Side-chain edits in a minibinder against a phage tail assembly protein

The target, a phage tail assembly protein from Enterobacteriaceae, or possibly one domain of it: MSFIRTIPLVFPITTANGVLSTLTVSTLTAKQVREIGKKFDADNDPSGFHALDQEFELAVAMTGQTDDIIAQLKKPDYNSLVVQVDRLTNYTTADLLEEEAAAKREAGEKADTITFLPDSPTLLVAIHDPVNGEMTEYRLQPPTVGLTRQLRIEKDAHRRGMMVASSCTGLHQDVIDQFHMPDFNHLMERVRDFLTQQGDFFQTETLTD

The starting minibinder, 64 residues long: SPLTDEEERIYEMYLKFAAILERRAREKASDNPTDDDIAEEIPARRAFNFYAYAVKFIIFALLL

The two are predicted to dock like this:
Amino acid sequence: MSFIRTIPLVFPITTANGVLSTLTVSTLTAKQVREIGKKFDADNDPSGFHALDQEFELAVAMTGQTDDIIAQLKKPDYNSLVVQVDRLTNYTTADLLEEEAAAKREAGEKADTITFLPDSPTLLVAIHDPVNGEMTEYRLQPPTVGLTRQLRIEKDAHRRGMMVASSCTGLHQDVIDQFHMPDFNHLMERVRDFLTQQGDFFQTETLTD
Amino acid sequence: SPLTDEEERIYEMYLKFAAILERRAREKASDNPTDDDIAEEIPARRAFNFYAYAVKFIIFALLL
């Protein structure tokens, strides 16, 4: 249903509902991250205050806690939280699963083998498609040159990027907006590969040696 | 340039903070890092991430 990580608080805090000694951090959707980003002016942030405020809002949204509770965290625990906020927002699904596997190996446990199919990636977090219901995977294929030429007239960077991603997946932009960030990051990296790599890059079986 | 003026500024800020992070990583690896080195890197990482989301879309204009 969702991907979460648990963070122990070294310095527990007292809230109206009792002592808080752990935080649960979950991924956000691409739409949620975009909506938070719209609140903060990226063009002019010489003091870093907009970036700091965006980070705080992401932390509030990703923990499901109130602003007041997050503001009460002792700074070292907030710093630990922000590391996970960054990872769950900016890493790909493959990066996160690799991190989980490495942690298991260090603990002496068996790590699960994780396989991504290039043509039909698996979603870390299942989403809801209004037409097809719950989705746990999607189809992925390169865009045509004709499409990329047509996109030159679209001047809005976000709309243009979503149109490419929609063409590669056959999914409506509203469905792609529901991707949780690790899955969205994976998709965007694959789209970038389609736009930059030569054809033989995608012929994995002929390149084994 | 296929980028608007706003997109150019965002991309320039992204590259600026990427370069700062690379430089600090190099300095940290060659020196004995202190709490001050780590504290200075956090604001740069935060700023880099702030611009990185928009760059995911901006960069496609350069690749079409």

All structures and binding effects described here come from computer prediction, with no laboratory measurement behind them.

The site is mostly helical, and the binder meets it chiefly through its second helix. Binder F57, F60 and L63 lie along a largely nonpolar surface that includes target M162, F184, M188 and L195. Binder Y53 rests on target V33, R34 and M181, while binder F50 sits beside an acidic target loop containing D41, D43 and D45. The binder's first helix also reaches that loop. Each variant is made from the best design so far and compared with it.

What happens with E6D and F57G? Predicted affinity decreases sharply, and no reliable bound structure emerges. Glycine removes the ring that lies against target M162, F184 and M188, and can also loosen a helix. That seems a likelier cause than shortening the acid near target D43, though the edits are not separated.

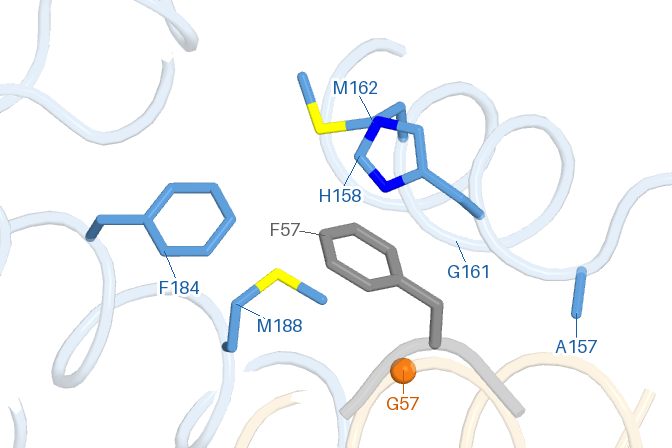
F57G is shown near target M162, F184 and M188, with the old side chain gray, the new residue orange and the target's residues blue. Dashes in these pictures mark polar contacts in a single prediction; the text follows the consensus of the predictions, so the two can differ.

How do E6Y, R45S and A61Q fare together? They are strongly disfavored by the calculation, which cannot place the binder with confidence. Beforehand, binder E6 lies against target D43, while binder R45 and A61 only graze target D86 and R160, respectively. These modest contacts do not explain so large a loss.

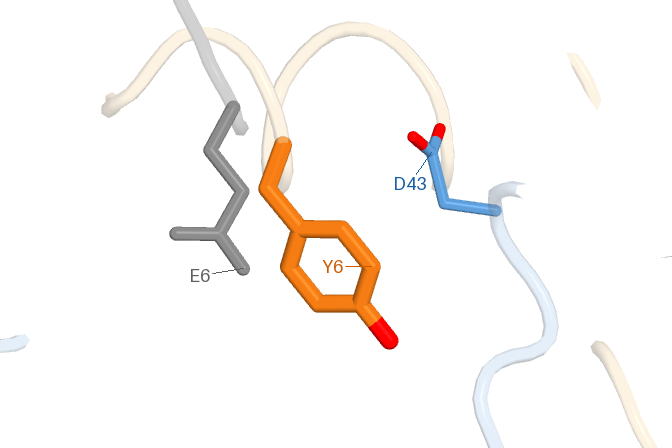
E6Y is shown beside target D43.

What do F50R and F57V do? They are predicted to impair binding, and the binder's placement becomes uncertain. Binder F50 normally nestles among target F40, A42, H50 and A51. Arginine might seem suited to the nearby acids, but this variant gives up aromatic packing at both positions, which probably outweighs any attraction.

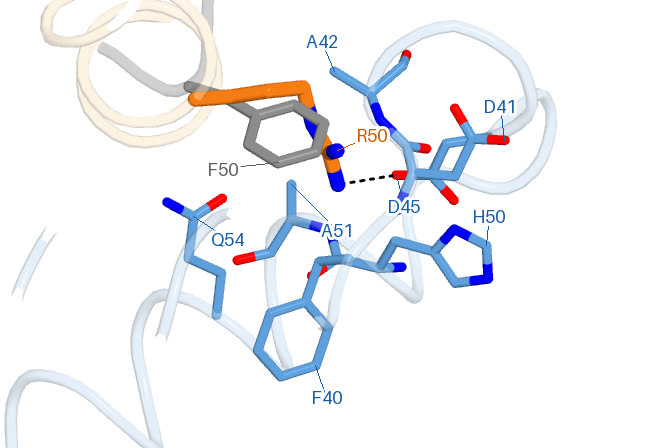
F50R is shown among target F40, A42, D45, H50 and A51.

What about F60I alone? Predicted affinity increases, and the edit is carried forward. Isoleucine keeps contact with target M188 and V191 but no longer reaches G161 or L195. Elsewhere, the backbone of binder P2 gains a hydrogen bond to target R160, and binder E7 gains one to the backbone of target A157. The smaller side chain may let the binder settle differently.

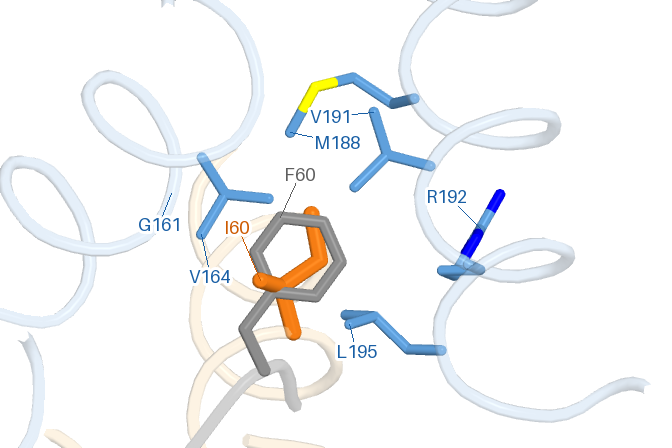
F60I is shown with target G161, M188, V191 and L195.

How does pairing F57Y with I59W turn out? It greatly underperforms in silico, leaving no dependable binding arrangement. Tyrosine brings a hydroxyl to the nonpolar patch around target M162 and F184, and tryptophan adds bulk where isoleucine meets target R192. Either could disturb the fit.

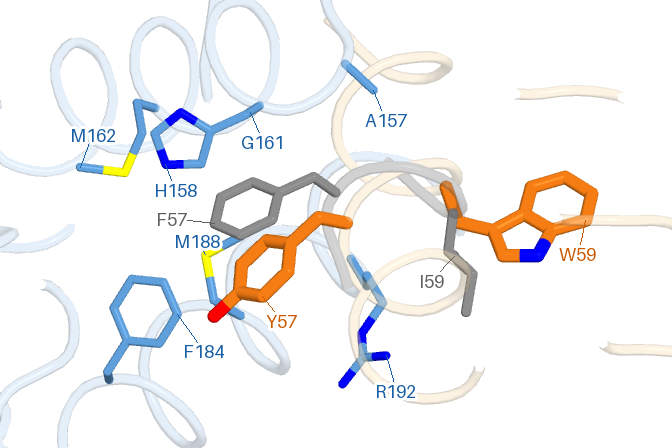
F57Y and I59W are overlaid on the earlier design's pose, near target M162, F184, M188 and R192.

Does M13R, in the first helix, change anything? Predicted affinity stays about the same, so this variant is not kept. Methionine has no consistent target contact, whereas arginine forms a salt bridge with target D43 and hydrogen bonds to the backbone of A42 and D43. The cost of stripping water from these groups may offset the gain.

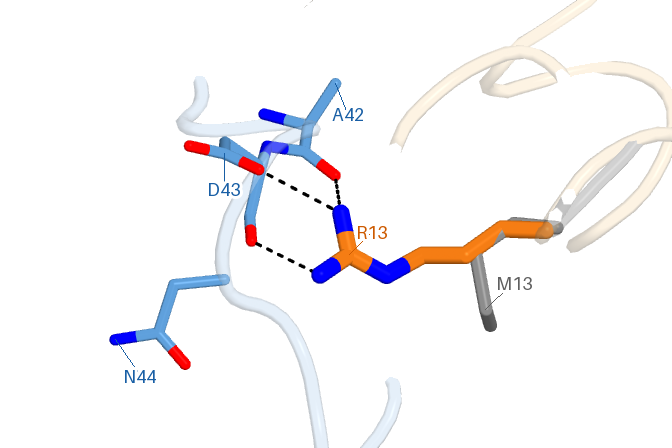
M13R is shown beside target A42, D43 and N44.

What if M13R comes with A47Q? The pair is expected to help, and both edits are kept. Arginine makes the same contacts as before, while glutamine in the second helix brushes target D45, G48 and A51, where alanine has no steady contact. Since M13R alone is neutral, A47Q appears to make the difference, independently or together with the arginine.

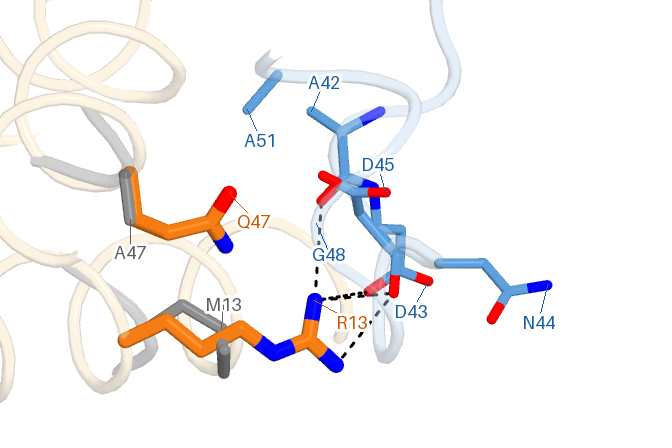
M13R and A47Q are shown with target A42, D43, D45, G48 and A51.

What follows from R13H, R46Y and K56Y? They are expected to hurt badly, and the complex is no longer modelled with confidence. The replaced residues supply salt bridges to target D43 and E55 and a hydrogen bond to target N185. Rings probably substitute poorly for these flexible, positive side chains, but no single edit can be blamed.

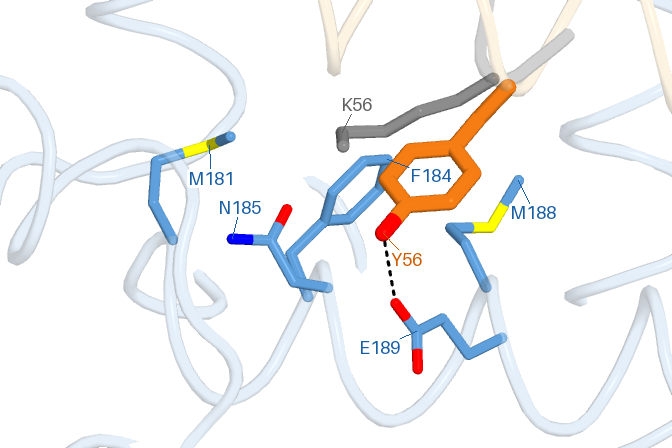
K56Y is shown near target F184, N185 and M188.

How do F50I and K56R compare with the best design so far? They underperform in silico. Isoleucine retains target A42, A51 and Q54 but loses F40, D45 and H50. Arginine preserves the hydrogen bond to target N185 and adds one to the backbone of N90, so reduced packing at binder position 50 is the likelier cause.

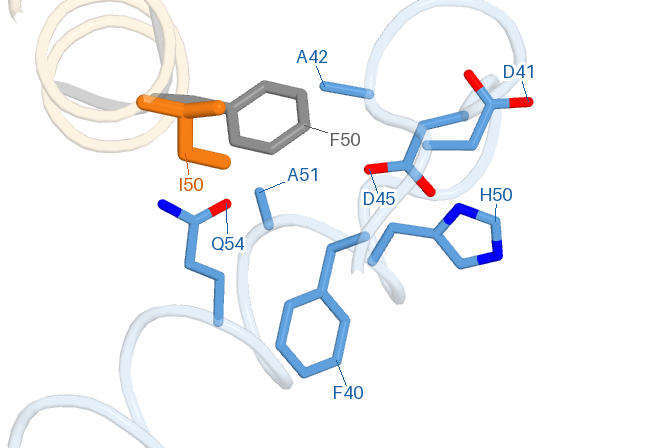
F50I is shown with target F40, A42, D45, H50 and Q54.

What is the effect of Y53W with K56T? Predicted affinity decreases steeply. Tryptophan keeps tyrosine's neighbors and also reaches target A30, but loses the hydrogen bond to target R34. Threonine touches target M188 instead of bonding to N185. The added packing apparently cannot repay the lost polar contacts.

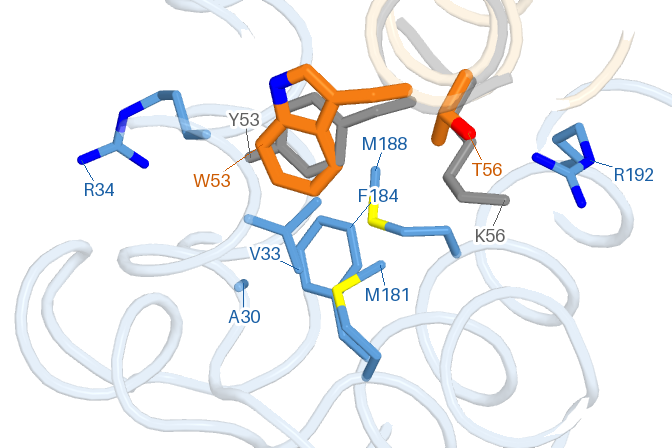
Y53W and K56T are shown near target A30, R34, M181 and M188.

Where do E6K and Q47T lead? The calculation disfavors them. Lysine still lies against target D43 and removes a repulsion between acids, which ought to be useful. However, threonine loses glutamine's light touch on target D45, G48 and A51, and binder Y53 loses contact with target M181. Those losses may dominate.

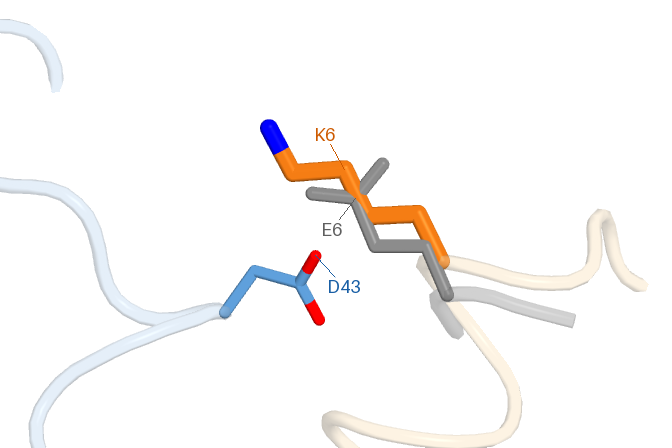
E6K is shown next to target D43.

And Y53W with L63E? This pair is predicted to impair binding. Tryptophan again forfeits the hydrogen bond to target R34. Glutamate keeps leucine's contact with target T196 but loses L195, a nonpolar partner ill suited to a charge. Binder I60 also loses target V191, suggesting a wider loosening.

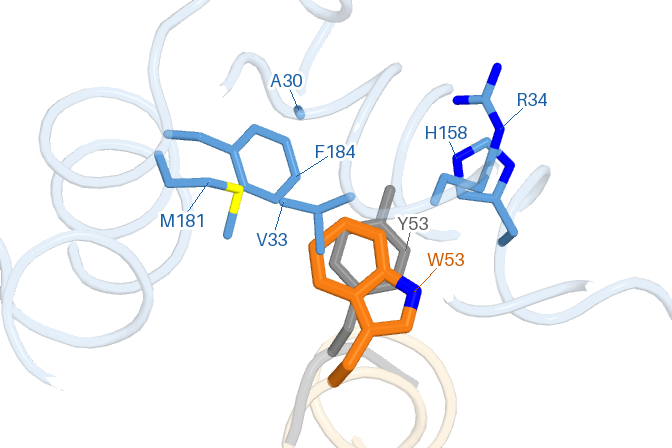
Y53W is shown with target V33, R34, M181 and F184.

What does E7A do by itself? It is strongly disfavored by the calculation, with no trustworthy placement of the binder. Although binder E7 sits near the like-charged target D156, it hydrogen bonds to the backbone of target A157. Alanine's side chain cannot do that, so the bond seems to matter more than the repulsion.

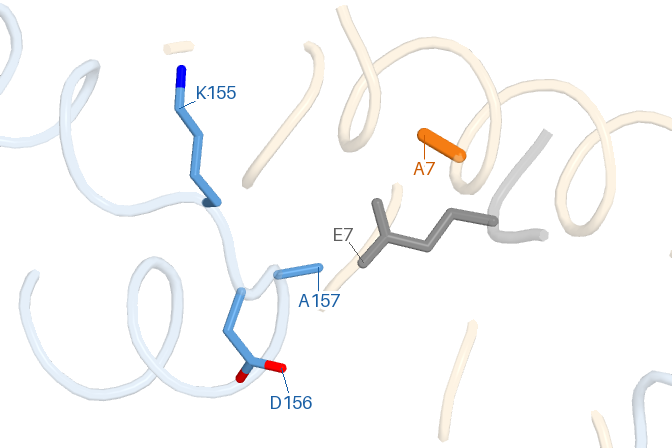
E7A is shown beside target K155, D156 and A157.

How do Y51K and K56L perform? They underperform by a wide margin in silico, and the bound arrangement is uncertain. Binder Y51 otherwise rests on target A42 and bonds to its backbone, while binder K56 bonds to target N185. Putting a charge at the first position or removing polarity from the second could be responsible.

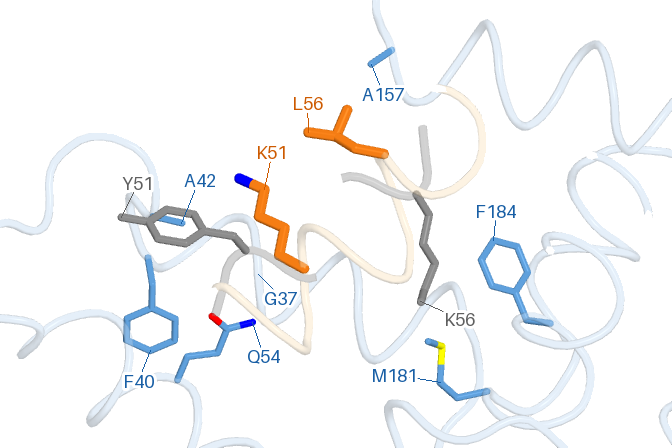
K56L and Y51K are shown near target F40, A42, M181 and F184.

What comes of E6K with P43H? The calculation favors this pair, and both edits are adopted. Lysine again relieves the repulsion at target D43, and histidine lightly meets target G48, where proline has no steady contact. Replacing proline may also ease the second helix. Because E6K is disfavored alongside Q47T, its partner edit evidently matters, and neither edit here earns sole credit.

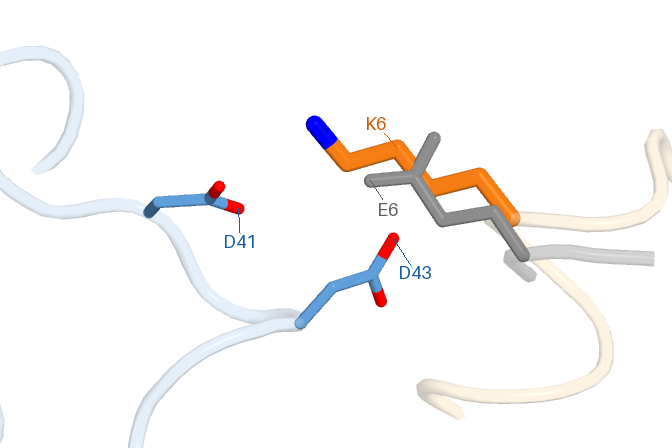
E6K is shown with target D41 and D43.

What about D31G, D36A and Y51L? Together they outperform the best design so far in silico and are carried forward. Binder positions 31, in a loop, and 36, in the second helix, have no steady target contact before or after. Leucine stays against target A42 without tyrosine's hydrogen bond, and binder R9 and I10 gain packing against target D43. Shedding negative charge may suit the acidic target loop, but the contacts do not settle the cause.

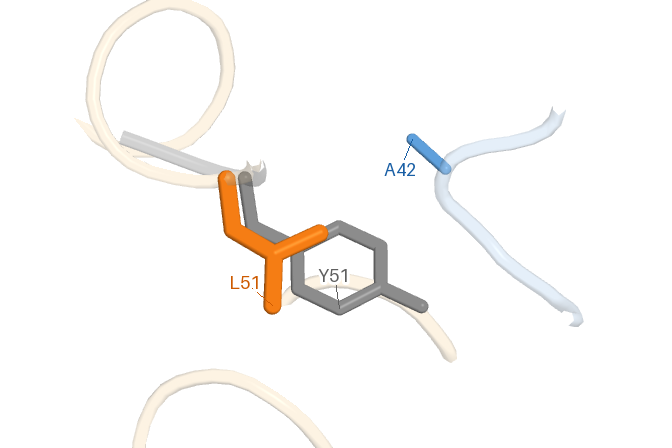
Y51L is shown beside target A42.

How does Q47D with F57Y fare? It is expected to hurt. Binder Q47 by now hydrogen bonds to target D45, and aspartate replaces that bond with a like charge. Tyrosine keeps all of phenylalanine's neighbors, so repulsion is the more visible explanation, although a cost from the hydroxyl remains possible.

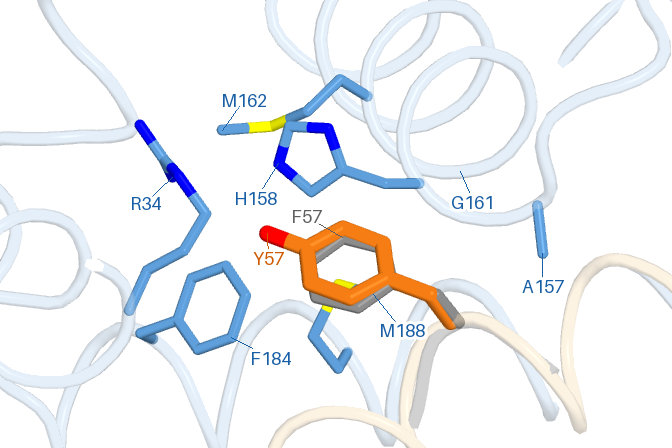
F57Y is shown among target A157, H158, M162, F184 and M188.

The best design overall carries E6K, M13R, D31G, D36A, P43H, A47Q, Y51L and F60I, and is predicted to bind far better than the start: SPLTDKEERIYERYLKFAAILERRAREKASGNPTDADIAEEIHARRQFNFLAYAVKFIIIALLL

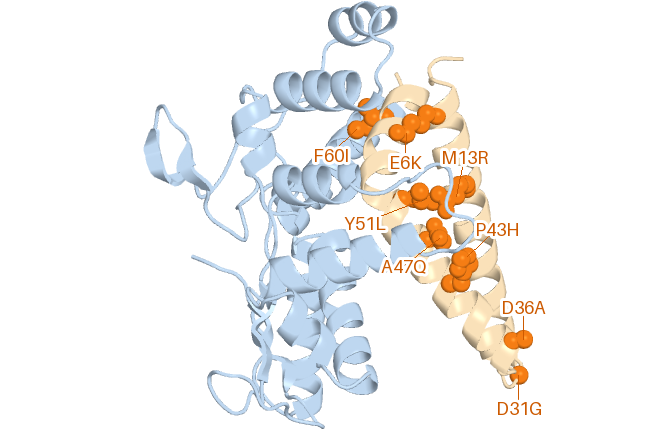
The whole final complex is shown with the target pale blue, the binder pale orange and side chains that differ from the start as orange spheres.

Against this target, the predictions favor a second helix with phenylalanine at binder positions 50 and 57, tyrosine at 53 to bond with target R34, isoleucine at 60, and leucine at 51 and 63. Around that core they favor polar partners: binder E7 for the backbone of target A157, binder R46 for target E55, binder Q47 for target D45, and binder K56 beside target N185. Positive side chains at binder positions 6, 9 and 13 suit target D43, though a new salt bridge alone need not raise predicted affinity. The preferences for binder E7 and I60 rest on single edits, while the others are inferred from combinations and contacts. The predictions argue against replacing the rings at binder positions 50 and 57, giving up the hydrogen bonds at 7 and 53, replacing the lysine at 56, or placing an acid at 47 or 63.